The target is the regulatory protein RecX from Flavobacteriaceae: MRMIPEARDQIVTHLIQENYLNEERFAKSFARGKFRIKKWGRNRIINELKFRAISKHNIKTALAEIKESDYLETLDRLAENRLDNIKEANVQKRKRKLADYLLYRGWESHLVYGKIKELIK

The starting binder is a nanobody: QVQLQESGGGLVQPGGSLRLSCAASGDVDSIEEMGWYRQSPGKQRELVATIVGGDLTYHVYSVKGRFTISRENAKNAWYLQMNSLKPEDTGVYYCHALDSYDRNSWGQGTQVTVSS

Folding the sequences together gives this model.
């Protein structure tokens, strides 16, 4: 079946637009799920979306789904819960174990060390 | 931690089909995401398709409609059905897993060559 060039161009443009909407839906669901269920910080979410070739635009859109107040509250609870389960008596070793845990999950270093200073005197 | 082994690669003509299989062993209950990546010589590994949990799937644009990722829970196996293969699909295909300890695991790869 022969198609005029203008109709072909509109079909290609529509398919490209459908792909970006499909990518956006995946990125939002991925970010929300990893933040809410796995308690990943933004650095880990960004890097994992980049690893999956998600565009900068859709990464930004996905991160916008996470309210800053919810983000900071989650860090507070995560850090407190983890600290309660660290079975290390040495203060400096407890700080290191908590920091390693939070940084691995992708929480920003300034937030992590600020929280540690607050929780472990 | 999980170990992954790919199979099903080979030489196929343009327009043909292949089904790649990924068998998982070890701590398979910890797997939260499985994906397929591919690599051409001299290029970085790129995502082809992934499935998060049981039902959140994503296929990159270049393979959408031609490739389908799926899981067979009873056999701890994941598949990539590849239809309408093109020469640009040629590369080494790697199975990937992300586990509940947030660790990435990779298989050793299987070669797919699409050529006349």
């Amino acid at each position: 079946m022969r198609m005029i060039p203008e109709a072909r161009d509109q079909i290609v443009t529509h398919l490209i637009q459908e792909n970006y909407l499909n990518e956006e839906r995946f990125a939002k669901s991925f970010a929300r799920g990893k933040f809410r269920i796995k308690k990943w910080g933004r650095n880990r979410i960004i890097n994992e979306l980049k690893f999956r070739a998600i565009s900068k635009h859709n990464i930004k859109t996905a991160l916008a789904e996470i309210k800053e107040s919810d983000y900071l509250e989650t860090l507070d609870r995560l850090a407190e819960n983890r600290l309660d389960n660290i079975k290390e008596a040495n203060v400096q070793k407890r700080k290191r174990k908590l920091a390693d845990y939070l940084l691995y999950r992708g929480w920003e270093s300034h937030l992590v060390y600020g929280k540690i200073k607050e929780l472990i005197k | 931690q999980v170990q992954l082994q790919e199979s099903g690669g080979g030489l196929v003509q343009p327009g043909g089909s292949l089904r790649l299989s990924c068998a998982a062993s070890g701590d398979v209950d910890s797997i939260e995401e499985m994906g397929w990546y591919r690599q051409s010589p001299g290029k970085q590994r790129e995502l082809v398709a992934t499935i998060v949990g049981g039902d959140l799937t994503y296929h990159v644009y270049s393979v959408k409609g031609r490739f389908t990722i799926s899981r067979e829970n009873a056999k701890n196996a994941w598949y990539l059905q590849m239809n309408s293969l093109k020469p640009e699909d040629t590369g080494v295909y790697y199975c990937h897993a992300l586990d509940s300890y947030d660790r990435n695991s990779w298989g050793q790869g299987t070669q797919v060559t699409v050529s006349s």

Residues are numbered sequentially along each chain, without an antibody numbering scheme. The site is mostly helical and mixes exposed aromatics with basic side chains. The binder's CDR2 lies against the target's F26 and F30, its framework against F51, and its CDR3 against W40 in a target loop. Acidic residues in CDR1 and CDR3 face the target's K34, K38, R52 and R105.

Every structure and outcome here comes from a computational prediction, and none has been tested at the bench. Each mutant carries swaps in the binder and is compared with the template, the best design up to that point.

## Mutant 1: E32→D and Y58→G

In CDR1, E32 forms salt bridges with the target's K34 and K38. In CDR2, Y58 hydrogen-bonds to the target's E23 and lies against E23, F26 and I54. Checked in silico, the pair of swaps looks like a major downgrade, with no reliable binding orientation. Removing a whole aromatic ring is the more drastic change, but this mutant cannot apportion the blame.

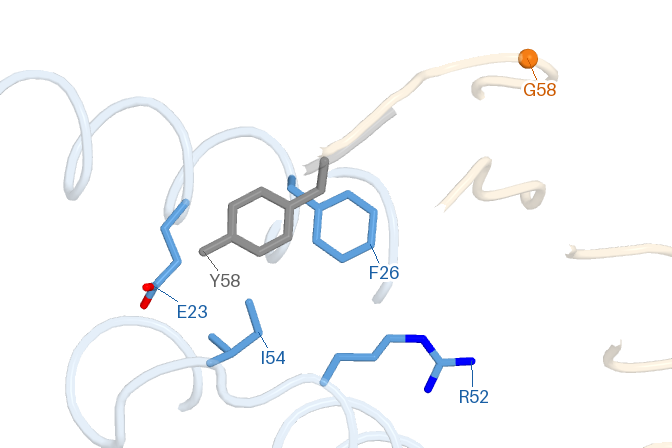
Y58→G laid onto the template's pose near E23, F26, R52 and I54, with the old side chain gray, the new one orange and target residues blue. In every panel, a dashed line is a polar contact in that particular model; the description keeps to bonds found in a majority of the models.

## Mutant 2: L56→I

L56, in CDR2, rests on the target's F26 and S29. The swap to isoleucine is predicted to hurt binding badly, and no convincing complex emerges. The two side chains are the same size, so shape is the likely issue: isoleucine branches right next to the backbone.

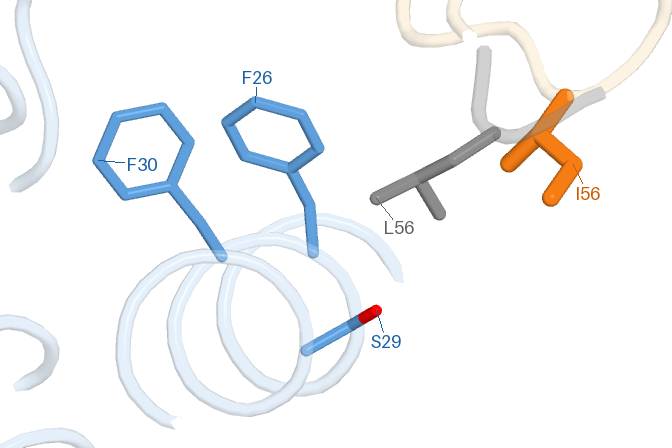
L56→I beside the target's F26, S29 and F30.

## Mutant 3: D99→G

D99, in CDR3, only grazes the target's K38. The binder with glycine here is a weaker predicted hit than the template. G99 gains a backbone hydrogen bond to K38, and the binder's Y58 picks up the target's N22, so the contacts don't explain the loss. Glycine may leave the loop too flexible.

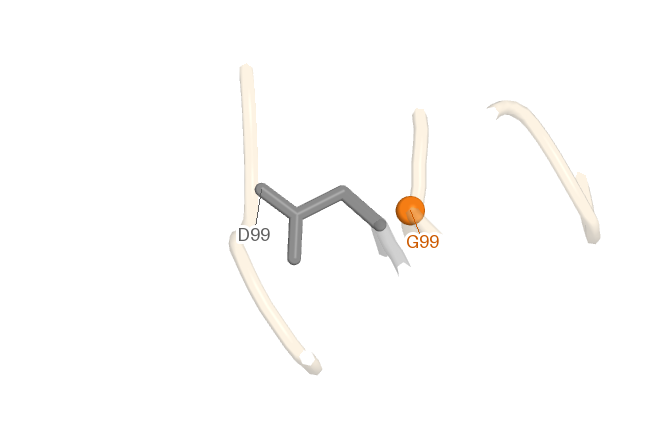
D99→G, with no target residue close enough to draw.

## Mutant 4: E33→R

E33, in CDR1, makes a salt bridge with the target's R52. When arginine is modeled in its place, the complex is severely destabilized and has no dependable pose. The swap presumably turns attraction into repulsion on an already basic surface.

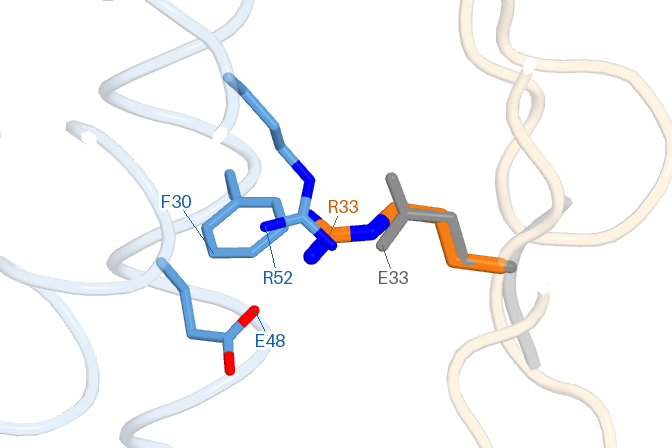
E33→R laid onto the template's pose near the target's F30, E48 and R52.

## Mutant 5: L56→V

Valine now replaces the leucine that covers the target's F26 and S29. In silico, this looks like a downgrade. V56 has no lasting contact, the binder's T50 and V52 come off F26, and Y58 loses its hydrogen bond to the target's E23. New contacts with the target's N22 and K34 don't compensate. Valine shares isoleucine's early branch, which suggests that leucine's shape matters here.

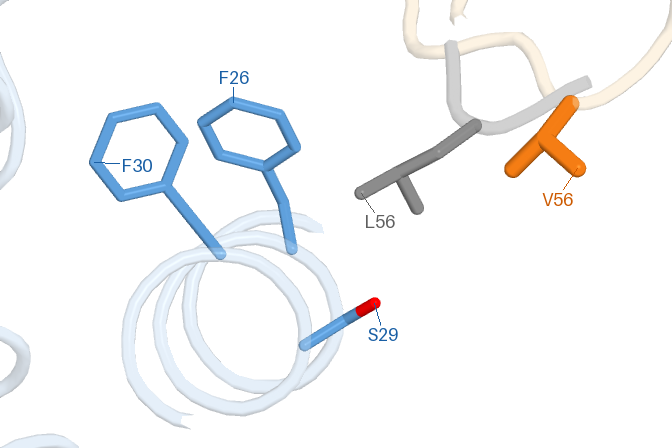
L56→V beside the target's F26, S29 and F30.

## Mutant 6: S100→Y

S100, in CDR3, hydrogen-bonds through its backbone to the target's K38. Evaluated computationally, the swap to tyrosine hurts binding. The backbone bond survives, but the binder's L98 leaves the target's W40, and D102 loses its backbone bond to Y104. The ring gains nothing itself and probably disturbs the loop.

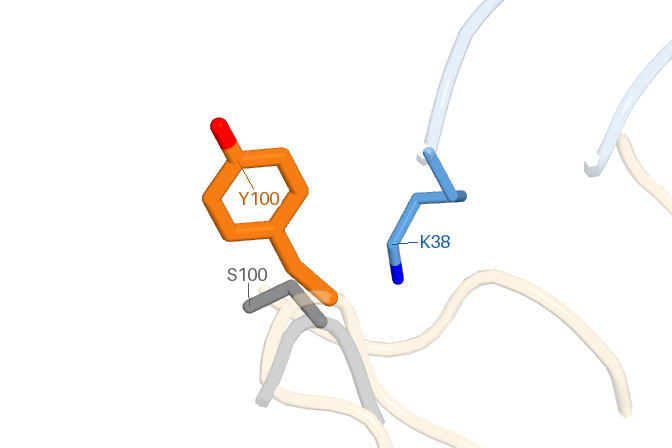
S100→Y beside the target's K38.

## Mutant 7: L98→I

L98, also in CDR3, sits against the target's W40. The isoleucine version is predicted to be a weaker hit than the template. I98 leaves W40 and only brushes the target's R52, while the binder's D102 loses its backbone bonds to R44 and Y104. The altered branching may shift how CDR3 sits.

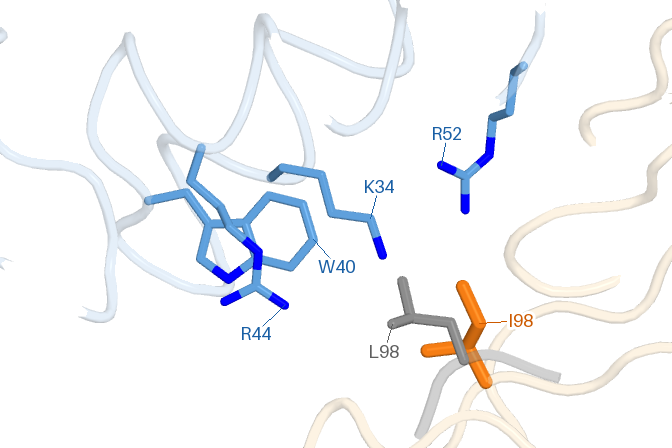
L98→I among the target's K34, W40, R44 and R52.

## Mutant 8: M34→V

The binder's M34, in CDR1, makes no sustained contact with the target. When valine is modeled there, the complex is stabilized, and this mutant becomes the template.

V34 makes no sustained contact either, and the binder's D102 loses its backbone bond to the target's Y104, so the contacts don't account for the gain. This position usually points into a nanobody's core, where it could influence how the loops are presented.

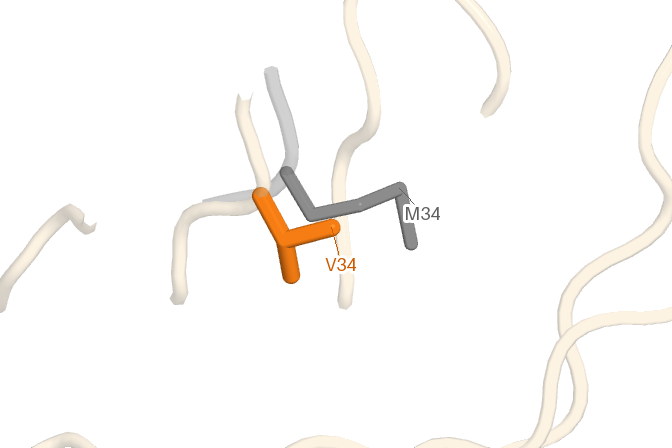
M34→V, with no target residue close enough to draw.

## Mutant 9: T50→I

T50, in CDR2, touches the target's F26. Checked in silico, isoleucine looks like a step down. I50 keeps F26 and also reaches the target's R52, so the loss isn't evident from the contacts. The space may simply suit a smaller side chain.

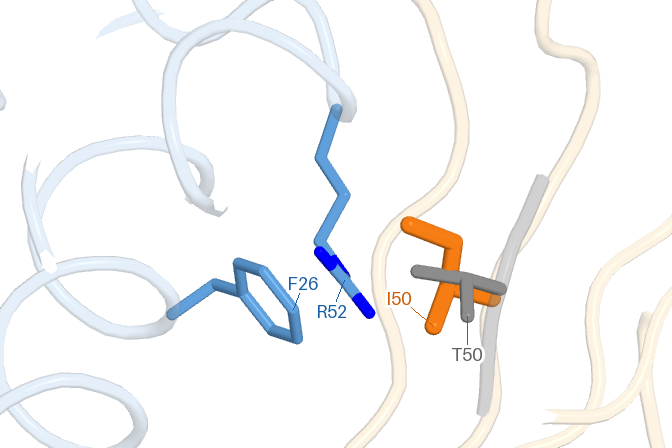
T50→I beside the target's F26 and R52.

## Mutant 10: Y58→W

Tryptophan replaces the tyrosine that lies against the target's E23, F26 and I54 and hydrogen-bonds to E23. The swap is predicted to help binding, and it joins M34→V in the template.

W58 keeps that packing and trades the E23 bond for one to the backbone of the target's R52. The binder's E33 now packs against R52 too. The broader indole probably fills this patch better while placing its NH near a backbone carbonyl.

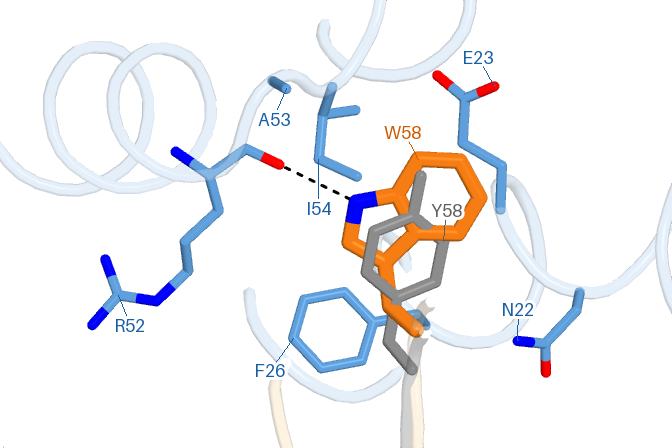
Y58→W among the target's N22, E23, F26, R52, A53 and I54.

## Mutant 11: E33→D

E33 both packs against the target's R52 and pairs with its charge. With the shorter aspartate, the binder is a weaker predicted hit than the template.

D33 bridges the target's K34 and R52, and some packing appears elsewhere. However, the binder's E32 loses K34, and W58 loses its bond to the R52 backbone. In this background, the shorter acid seems to rearrange its neighbors at a net cost.

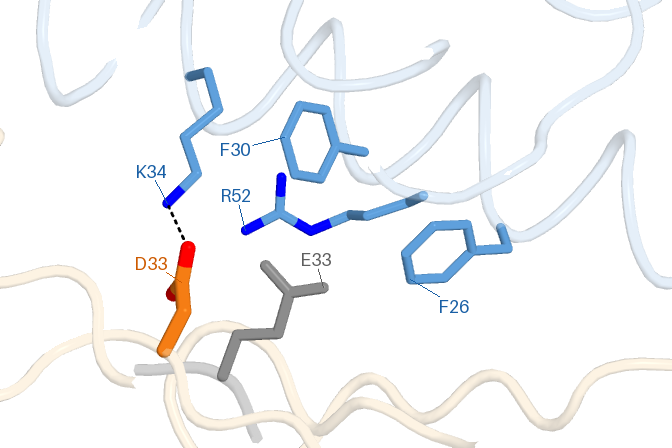
E33→D among the target's F26, F30, K34 and R52.

## Mutant 12: D102→I

D102, in CDR3, forms a salt bridge with the target's K38, packs against and hydrogen-bonds to W40, and makes a backbone bond to R44. Modeling isoleucine here strongly destabilizes the complex, leaving no trustworthy pose. This template apparently depends on the aspartate's polar contacts, which a hydrocarbon side chain cannot make.

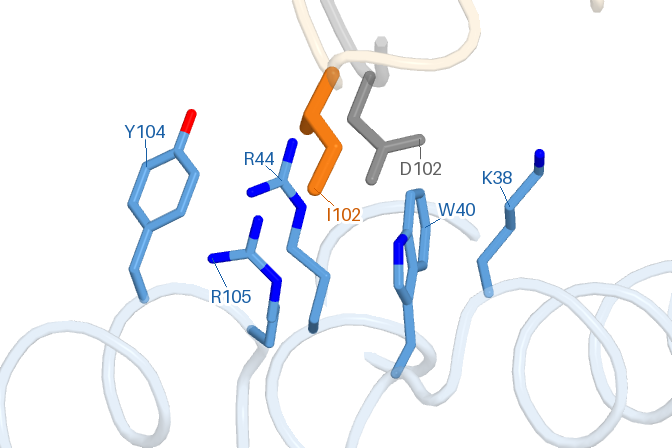
D102→I among the target's K38, W40, R44, Y104 and R105.

## Mutant 13: D99→E

This swap lengthens the CDR3 aspartate that skims the target's K38. In silico, it looks like a large downgrade. E99 still hardly meets K38, while the binder's S100 and D102 lose their backbone bonds to K38 and R44, and E33 no longer packs against R52. D102 does gain a salt bridge to R44. Since glycine also fares poorly, D99 may serve to shape the loop.

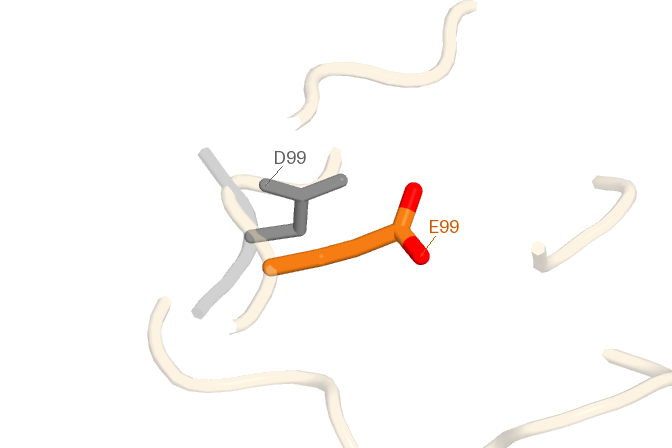
D99→E, with no target residue close enough to draw.

## Mutant 14: L98→I

In the current template, L98 only lightly touches the target's K34, W40 and R52. This time isoleucine is predicted neither to help nor to hurt binding, and the template stays as it is.

I98 just brushes R52. The binder's D102 gives up W40 for a salt bridge with R44, and E33 loses its packing on R52. The swap may cost less than before because leucine has less contact to lose.

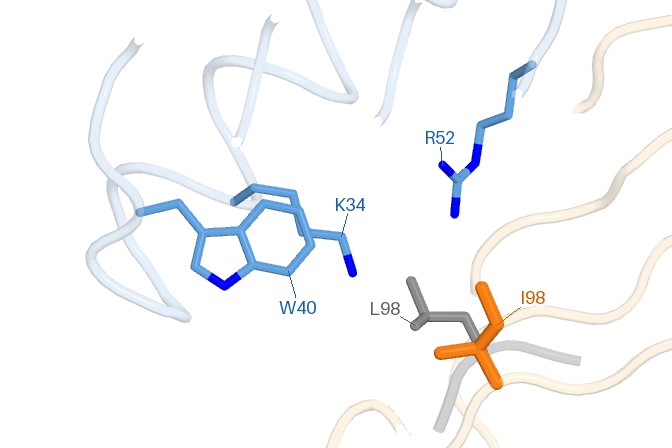
L98→I among the target's K34, W40 and R52.

## Mutant 15: E33→N and D102→Y

E33 pairs with the target's R52, and D102 engages K38, W40 and R44. The binder with both swaps is a far weaker predicted hit, with no credible docked position. Losing both negative charges against a basic surface is a plausible cause, as is tyrosine's bulk, but the effects can't be separated.

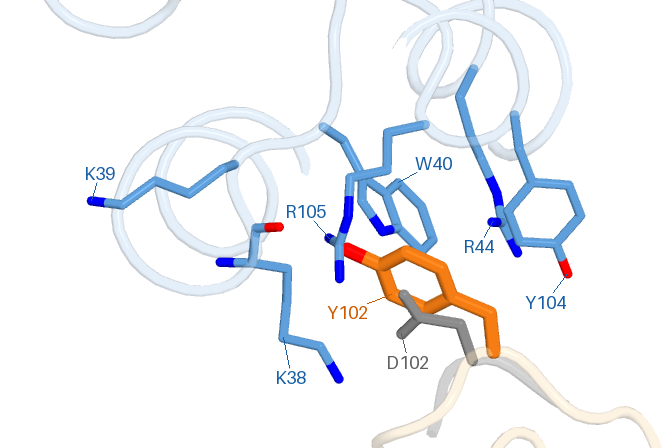
D102→Y laid onto the template's pose near the target's K38, K39, W40, R44, Y104 and R105.

## Mutant 16: T50→E

Glutamate replaces the small threonine against the target's F26. When this is modeled, the complex is greatly destabilized and no clear pose is found. Burying a charge beside an aromatic ring is probably costly, even with the target's R52 nearby. Both replacements tried here are also larger than threonine.

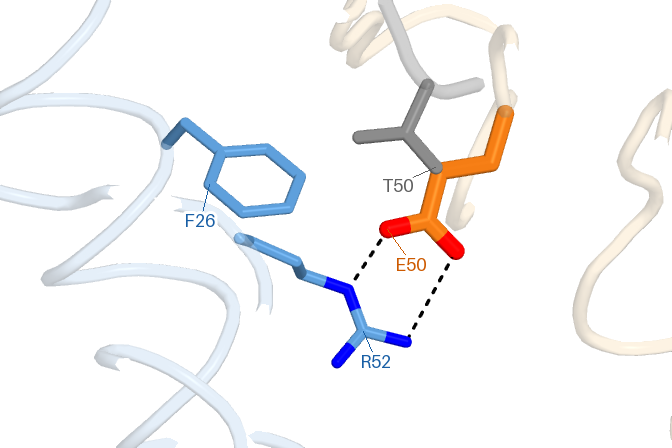
T50→E beside the target's F26 and R52.

## Mutant 17: E33→D and D102→I

These swaps change the acid facing the target's R52 and the acid that holds K38, W40 and R44. Checked together in silico, they look like an upgrade, and both enter the template.

D33 bridges the target's K34 and R52. I102 nestles among W40, R44, Y104 and R105, with a backbone bond to Y104. The binder's E32, L47 and T50 gain packing on K38, A53 and R52 respectively, while S100 loses its bond to K38.

Each swap alone is unfavorable on the very same template, so the gain belongs to the pair. Perhaps the shorter acid lets the binder settle where isoleucine can reach the aromatic rings and the aliphatic stems of the arginines.

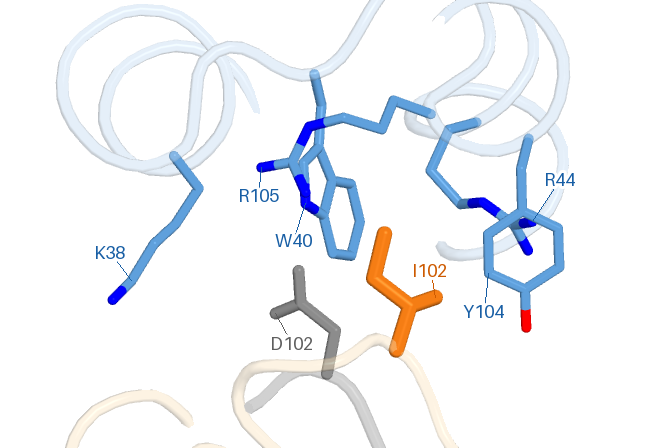
D102→I among the target's K38, W40, R44, Y104 and R105.

## Mutant 18: E32→D

E32 forms salt bridges with the target's K34 and K38 and packs along K38. By calculation, shortening it makes little difference to binding, so the template keeps glutamate.

D32 retains only the K38 bridge, and the binder's L56 loses touch with the target's F30. D33 may be covering K34 adequately. This tolerance hints that Y58→G drove the loss in the first mutant, although the background differs.

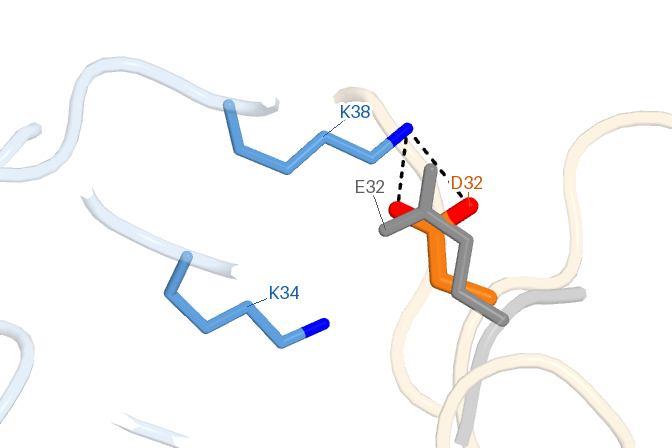
E32→D beside the target's K34 and K38.

## Mutant 19: L56→I and I102→D

L56 covers the target's F26, S29 and F30, while I102 sits among W40, R44, Y104 and R105. The double mutant is predicted to be a much weaker hit than the template.

I56 keeps only F26. D102 recovers its polar contacts with K38 and W40, but the binder's D33 loses the target's R52, and E32 and L47 lose packing. Both swaps are suspect, since L56→I was harmful alone and I102→D breaks up the pairing with D33.

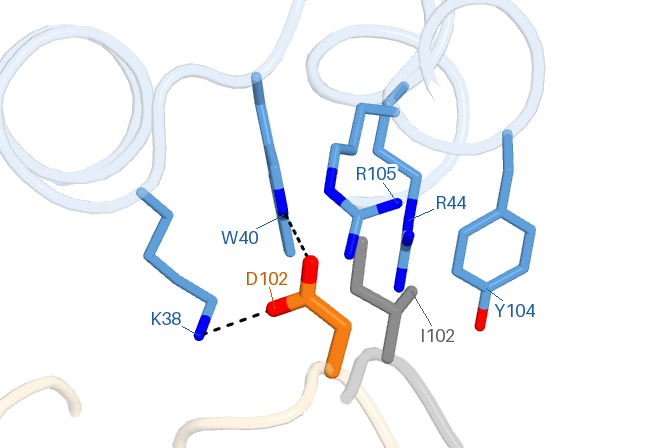
I102→D among the target's K38, W40, R44, Y104 and R105.

## What the target wants

The best design overall is mutant 17, carrying E33→D, M34→V, Y58→W and D102→I: QVQLQESGGGLVQPGGSLRLSCAASGDVDSIEDVGWYRQSPGKQRELVATIVGGDLTWHVYSVKGRFTISRENAKNAWYLQMNSLKPEDTGVYYCHALDSYIRNSWGQGTQVTVSS

Its interface is confidently modeled, and it is predicted to bind far better than the starting nanobody.

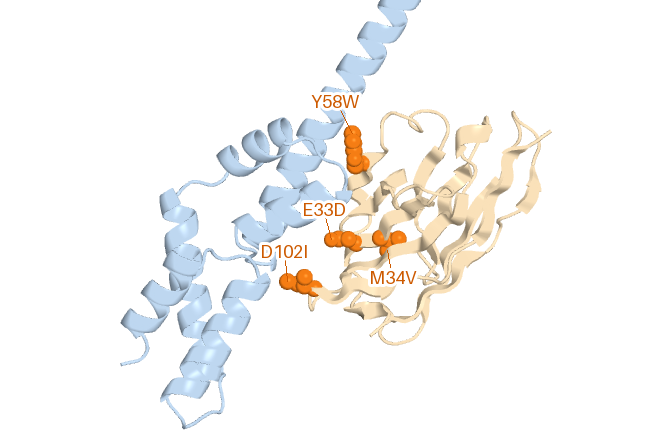
The final complex, with the target pale blue, the binder pale orange and the side chains that differ from the start as orange spheres.

The predictions favor close, well-shaped packing around the target's F26 and F30. On the binder, that means a small threonine at 50, leucine at 56 and tryptophan at 58, with V52 alongside. The framework supplies further contacts that were never varied: Y37 and W106 join CDR3's H96 on the target's F51, L47 meets R52 and A53, and Y61 meets L15 and N19.

Against the target's K34, K38 and R52, the predictions favor acids at binder positions 32 and 33, with either length tolerated at 32. The target's patch around W40 and Y104 is best served by isoleucine at 102, but only in company with aspartate at 33. Valine at binder position 34 and aspartate at 99 are preferred despite little or no direct contact.

The changes to avoid are a positive charge at 33, a larger or charged side chain at 50, β-branching at 56, glycine or glutamate at 99, and a bulky ring at 100. Isoleucine at 98 offers no advantage. Above all, positions 33 and 102 should be judged together, because swaps that lose separately can be favored as a pair.